The starting design is a nanobody directed at a DUF4326 domain-containing protein from Streptomyces. Every structure and effect described here is predicted, and none comes from a binding measurement.

Target sequence: MTVVCLKGRRDDPEIKDVVYVGRPMYQGGWHLAGHLLANPFKVGKHGTAEDVVAKYRVWLDQHRDLVARELPRLKGQRLGCWCPEGEPCHARVLAELADAAEVTP

Starting nanobody: QVQLQESGGGLVQAGGSLRLSCAASGNLSDFNLMGWYRQAPGKERELVASIVRRGITDYADSVKGRFTISRDNAKNTVYLQMNSLKPEDTAVYYCAASWSLTYRVGGPRERDFEYWGQGTQVTVSS

Predicted starting complex, target first:
């Protein structure tokens, strides 16, 4: 549903329940385990932000069982990452896909 | 079906040690997040320790340096080694597990665990 940029907000109580969807982060006082759906591609190394997100969509298609298991748990959650507002971002892809996914009680 | 069964609880003198075990019926390799919770009489259940499949651990401040969480996927077992026990460690200890890694910024939440054991009593006498 919503993507939240975590940069500069380590001590902000309002983000404590945000689901972290990035790679492992232990710098800057953070202690965050990586999400199973974290983006394996890096801007620069694997292209532009647009290229990286395009590669990520292909990667998700190649990992359908993992997506089917994890994506429903993201529906209705705020998703935390490091990307600036308005930039291409794997967390926005996940939010888009989770919003489109069928919800069964 | 996954069932979690705790063992290793009991009565121990202050300063002593216990090792709790949690055996799963099923394959623990499917669990990405495991934890130990405890509940003392009249208190809310609290996280003691958590471990993700890739070995990252978290501990409550009250047990850091004294307790160690570990897992053995080949034995379908997670452990809590409890050293230098204090009377305030007296509680029912619960094993919990999740097949998903829903890791929140503030750490794991109780509601993120799908499977729970029945609990094992640990009593630390002074």
């Amino acid at each position: 549903m919503t993507v939240v940029c975590l940069k500069g907000r380590r001590d902000d109580p309002e983000i404590k329940d945000v689901v972290y969807v990035g790679r492992p982060m232990y710098q800057g006082g953070w202690h965050l385990a990586g999400h199973l759906l974290a983006n394996p591609f890096k801007v620069g190394k694997h292209g532009t932000a647009e290229d990286v997100v395009a590669k990520y969509r292909v990667w998700l298609d190649q990992h359908r069982d993992l997506v089917a298991r994890e994506l429903p748990r993201l529906k209705g959650q705020r998703l935390g990452c490091w990307c600036p507002e308005g930039e291409p971002c794997h967390a926005r892809v996940l939010a888009e896909l989770a919003d489109a996914a069928e919800v069964t009680p | 079906q996954v069932q979690l069964q705790e063992s290793g609880g009991g009565l121990v003198q202050a300063g002593g040690s216990l090792r709790l075990s949690c055996a799963a019926s099923g394959n623990l390799s499917d669990f990405n997040l495991m934890g130990w919770y405890r509940q003392a009489p009249g208190k809310e259940r609290e996280l003691v320790a958590s471990i993700v499949r890739r070995g990252i651990t978290d501990y409550a401040d009250s047990v850091k340096g004294r307790f160690t969480i570990s897992r053995d996927n080949a034995k379908n077992t997670v452990y809590l080694q409890m050293n230098s026990l204090k009377p305030e460690d007296t509680a029912v200890y619960y094993c919990a597990a999740s097949w998903s890694l829903t890791y929140r910024v503030g750490g794991p939440r109780e509601r993120d665990f799908e499977y729970w054991g029945q609990g094992t009593q640990v009593t630390v006498s002074s």

Residues are numbered sequentially along each chain, without an antibody numbering scheme. The nanobody relies mainly on its CDR3 loop, where Y103, V105 and G106 pair backbone to backbone with the target's Y20, V18 and K16. The binder's R109 and R111 form salt bridges with target D17, while W99, S100 and E114 gather around target R73, in a helix. CDR2 reaches a target loop at Y26 and H31.

Each mutant is built on and compared with the reference, the best design so far, which at first is the starting design.

## Charge reversal at 114

What does E114K do in CDR3? The mutant ranks lower. The binder's glutamate forms a salt bridge with target R73, whereas lysine finds no lasting partner, and the hydrogen bond from binder S100 to R73 also goes. A positive charge beside an arginine probably replaces attraction with repulsion.

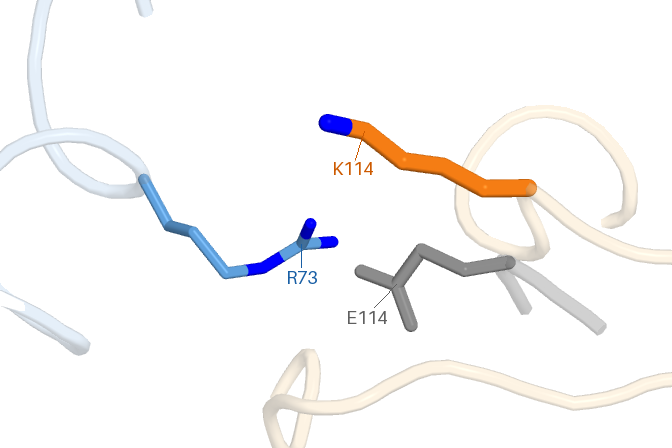
E114K beside target R73, with the old side chain in gray, the new one in orange and the target in blue. Only one of the repeated predictions is pictured each time, with dashes for its possible hydrogen bonds; the text goes by what most predictions agree on, which may be fewer bonds.

## Positions 56 and 99

How does the nanobody respond to I56P in CDR2 together with W99K in CDR3? Computed binding goes up, and this mutant becomes the reference. Isoleucine rests against target Y26, while the compact proline ring also reaches H31 and A33. At 99, tryptophan lies against target R69 and R73, but lysine only grazes R69 and E70.

Elsewhere, binder N32 and V52 gain contact with target L36 and A33 respectively, and the backbone of binder L101 bonds to target H35, although binder T102 loses its hydrogen bond to R73. A closer fit along the target's loop may explain the gain, but neither substitution can be credited alone.

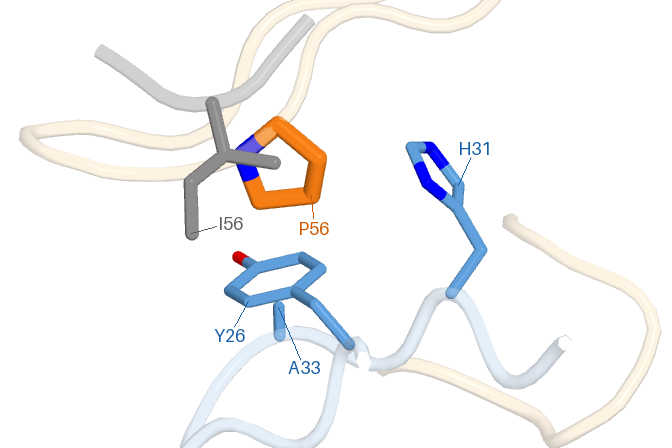
I56P with target Y26, H31 and A33.

## Lysine at 111

Can lysine stand in for arginine in the CDR3 substitution R111K? The predicted effect is negative. Arginine makes a salt bridge with target D17, which lysine hardly reaches. The charge is unchanged, so arginine's length and broad hydrogen-bonding tip seem to matter.

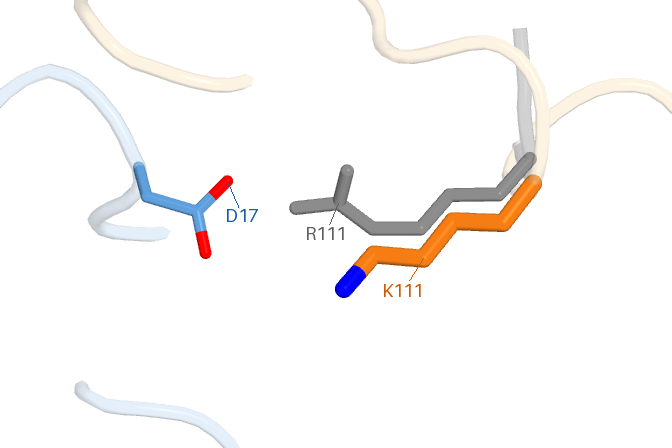
R111K near target D17.

## Positions 52 and 111

What follows when V52Y in CDR2 is combined with R111P? The pair is predicted to impair binding. Valine's contact with target A33 and arginine's salt bridge with target D17 both disappear, and neither replacement holds a steady contact. Binder P56 also leaves target Y26. Tyrosine may be too large here and proline cannot pair with an acid, but their effects cannot be separated.

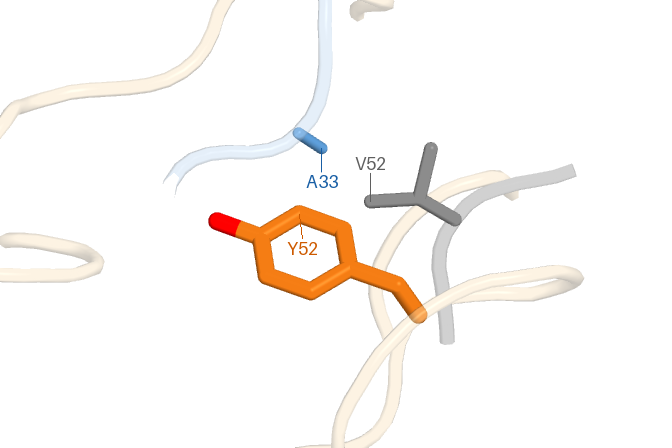
V52Y near target A33.

## Arginine at 103

How does Y103R fare in the middle of CDR3? It ranks below the reference. Arginine keeps the hydrogen bonds to the backbone of target Y20 and H31, but loses tyrosine's packing against target L32 and A33. Binder T57 and D58 also release H31. This small nonpolar patch probably suits an aromatic ring better than a charged chain.

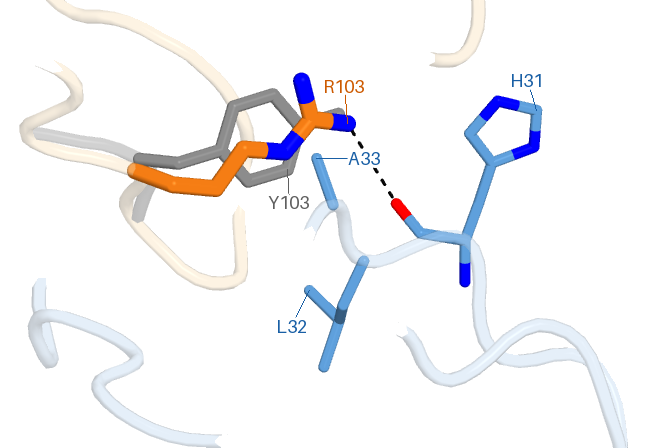
Y103R with target H31, L32 and A33.

## Positions 56 and 101

What happens with P56G and, in CDR3, L101F? Computed binding goes down. Glycine gives up proline's contacts with target Y26, H31 and A33, and the neighboring binder T57 and D58 lose their bonds to H31. Phenylalanine preserves leucine's backbone bonds and its contact with target L36, and adds packing against H35. A loosened CDR2 is a plausible cause, though the substitutions are not tested separately.

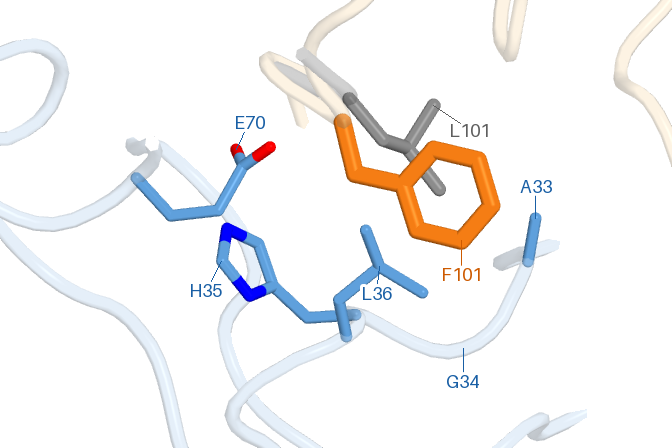
L101F with target A33, G34, H35, L36 and E70.

## Glutamine at 103

And if the binder's tyrosine becomes a neutral amide, Y103Q? The predicted effect on binding is negative. Glutamine retains the backbone pairing with target Y20 and the contact with L32 and A33, and bonds to the backbone of A33 instead of H31. As with arginine, binder T57 and D58 let go of target H31. Both results suggest that tyrosine helps hold this target loop where CDR2 can meet it.

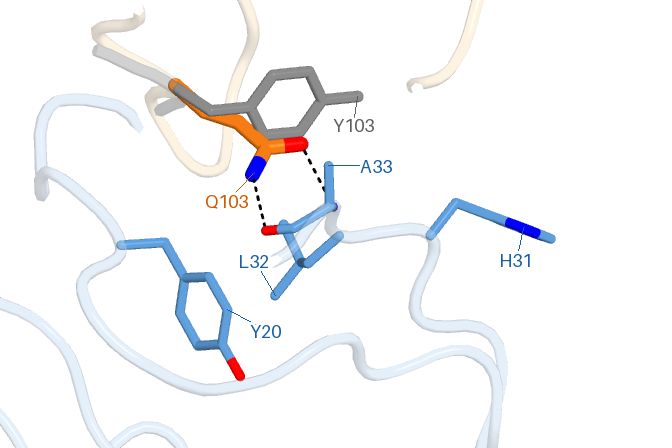
Y103Q with target Y20, H31, L32 and A33.

## Charge reversal at 109

Where does R109D, in CDR3, leave the design? Computed binding is about the same, and the reference stays. Arginine's salt bridge with target D17 is lost, and aspartate makes no stable contact. This bridge appears dispensable, perhaps because binder R104 and R111 still attend D17. Binder N32 also parts from target L36, so that loss alone need not be costly.

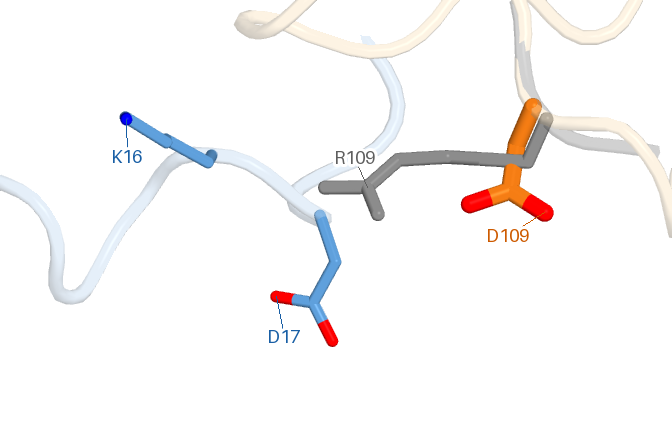
R109D near target K16 and D17.

## Tyrosine at 98

What is the effect of S98Y, near the start of CDR3? The mutant ranks far lower. Serine and tyrosine both merely brush target R73, so the direct contacts do not explain the drop. Further along, binder L101 and Y103 lose hydrogen bonds to target H35 and H31, hinting that the bulky ring disturbs the shape of CDR3.

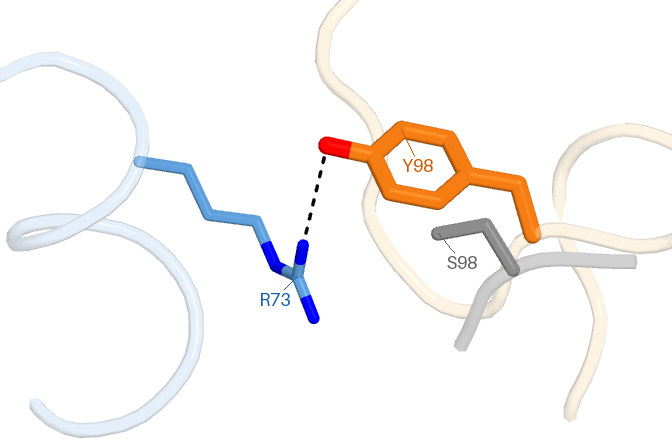
S98Y near target R73.

## Positions 101 and 106

How do L101F and G106S work together in CDR3? They are predicted to impair binding. This time phenylalanine loses leucine's contact with target L36 and the backbone bonds to H35 and E70, and only skims E70 and R73. Serine keeps glycine's backbone pairing with target K16, adding a hydrogen bond and packing there. Since phenylalanine sits differently alongside P56G, its displacement cannot simply be blamed on its size.

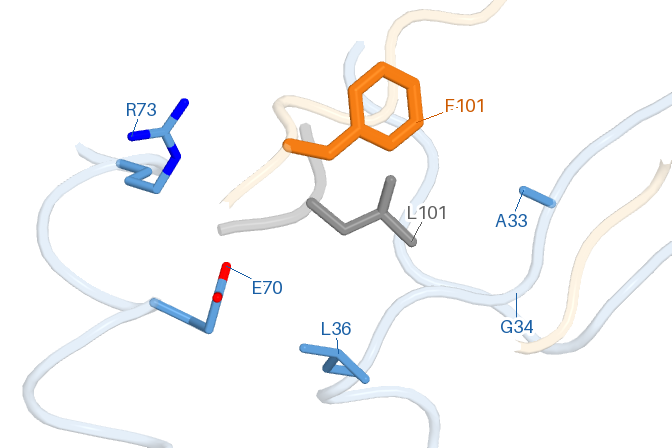
L101F with target A33, G34, L36, E70 and R73.

## Alanine at 101

What comes of shortening the binder's leucine with L101A? Computed binding falls. Alanine still touches target L36 and keeps the backbone bond to E70, but the bond to H35 goes. In CDR2, V52 loses target A33, and T57 and D58 lose H31. Leucine's larger nonpolar side chain may help seat the binder against this loop.

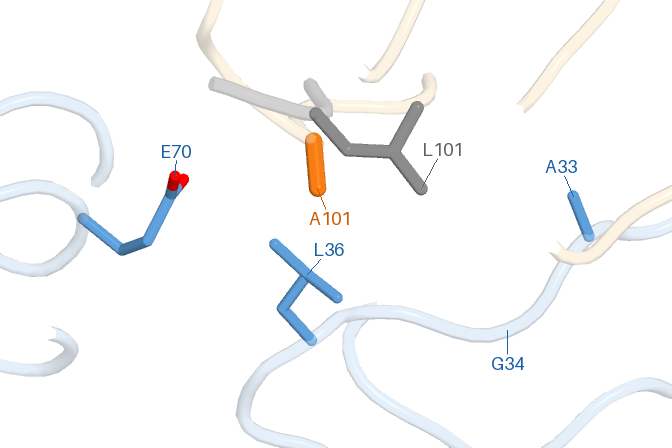
L101A with target A33, G34, L36 and E70.

## Positions 56 and 106

What do two alanines, P56A and G106A, bring? This mutant ranks lower than the reference. Where proline fits against target Y26, H31 and A33, alanine makes only glancing contact with Y26. At 106, backbone pairing with target K16 survives and the new methyl group adds packing, while binder L101 loses its hold on target L36 and E70. The cost could come from the smaller contact at 56, from losing glycine's backbone freedom, or from both.

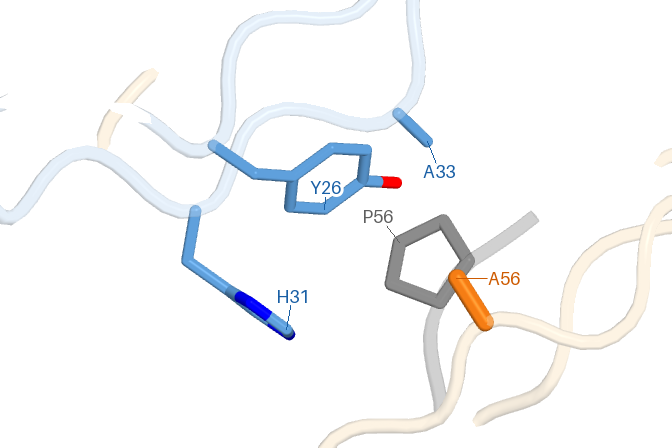
P56A with target Y26, H31 and A33.

## Positions 105 and 109

How do the conservative CDR3 substitutions V105I and R109K turn out? Their predicted effect is negative. Valine nestles among target L6, I15, K16 and V18, and isoleucine extends that contact to Y20, W30 and L32. Lysine preserves the salt bridge with target D17. However, binder V52 and P56 lose target A33 and Y26. Since position 109 tolerates even aspartate, crowding by isoleucine is the likelier cause, though unproven.

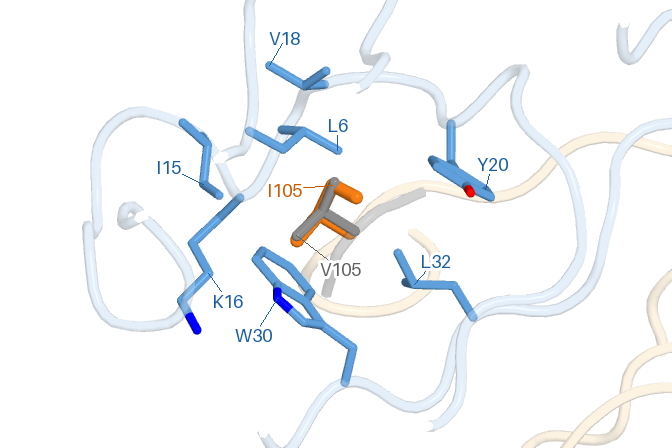
V105I among target L6, I15, K16, V18, Y20, W30 and L32.

## Tyrosine at 104

What does an aromatic ring do in the CDR3 substitution R104Y? It is predicted to impair binding. Arginine lies along target D17, V18 and V19, forms a salt bridge with D17, and hydrogen-bonds to Q77 and the D17 backbone. Tyrosine keeps only the packing against D17 and V19. The site seems to need both a long stem and a positive, hydrogen-donating tip.

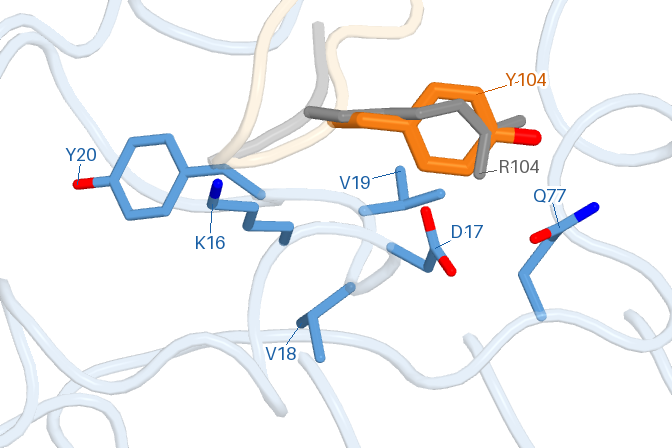
R104Y with target K16, D17, V18, V19, Y20 and Q77.

## Positions 32 and 105

What results from N32E in CDR1 combined with V105M? The mutant ranks far below the reference. In the reference, binder N32 touches target L36 and binder V105 occupies the largely nonpolar pocket around target V18. The mutant yields no reliable bound structure, so its contacts cannot be described. A charge beside leucine or a longer chain in the pocket could each be responsible.

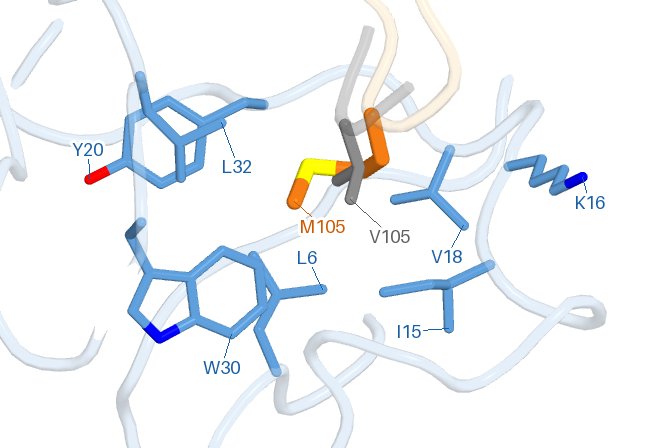
V105M with target L6, I15, K16, V18, Y20, W30 and L32.

## Isoleucine at 102

What changes with T102I in CDR3? Computed binding goes up by a large margin, and the mutant becomes the reference. Threonine rests against target V19, and isoleucine keeps that contact while also lying against R73, which binder S100 no longer packs against. Threonine's hydrogen bond to R73 is already absent in the previous reference, so little is sacrificed. A larger nonpolar side chain probably fits better between the valine and the arginine's hydrocarbon stem.

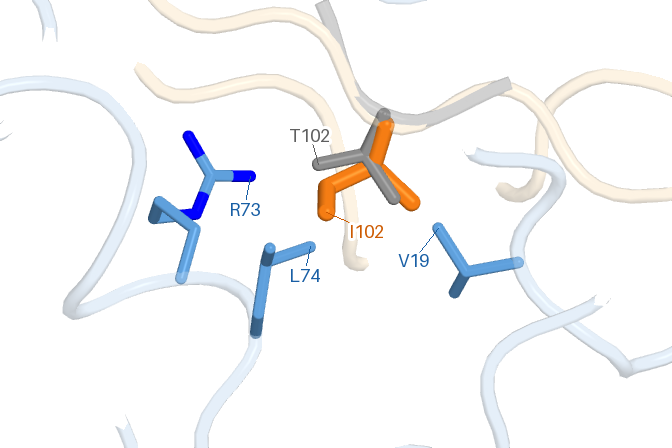
T102I with target V19, R73 and L74.

## The resulting design

The best design overall carries I56P, W99K and T102I. It ranks far higher than the start, and its interface is predicted with confidence.

Final nanobody: QVQLQESGGGLVQAGGSLRLSCAASGNLSDFNLMGWYRQAPGKERELVASIVRRGPTDYADSVKGRFTISRDNAKNTVYLQMNSLKPEDTAVYYCAASKSLIYRVGGPRERDFEYWGQGTQVTVSS

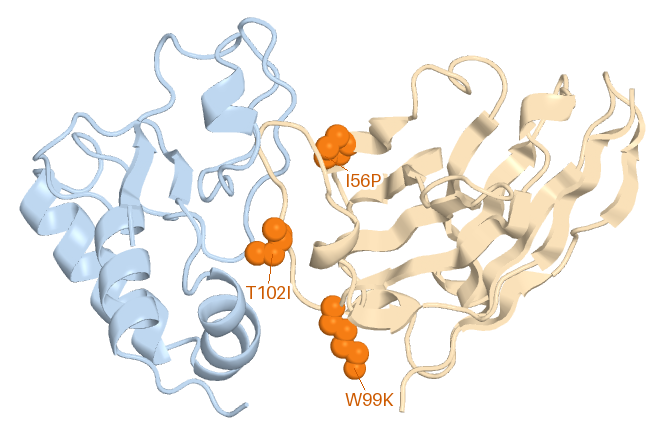
The final complex, with the target in pale blue, the binder in pale orange and the side chains that differ from the start as orange spheres.

## What this target wants

The predictions favor a CDR3 whose backbone pairs with target K16, V18 and Y20, supported by well-fitted side chains. On the binder, these are isoleucine at 102 between target V19 and R73, tyrosine at 103 against target L32 and A33, and leucine at 101 near target L36. Valine at 105, glycine at 106 and a CDR2 proline at 56 also feature in the best design, though the evidence comes only from paired substitutions.

The favored charges are arginines at binder 104 and 111 for target D17, and glutamate at binder 114 for target R73. Binder position 109 appears more forgiving.

The predictions argue against a bulky ring at 98, a positive charge at 114, shortening 101, or replacing Y103, R104 or R111. They also caution against judging a substitution by its new contacts, since local gains often come with a looser hold on the target loop from Y26 to L36.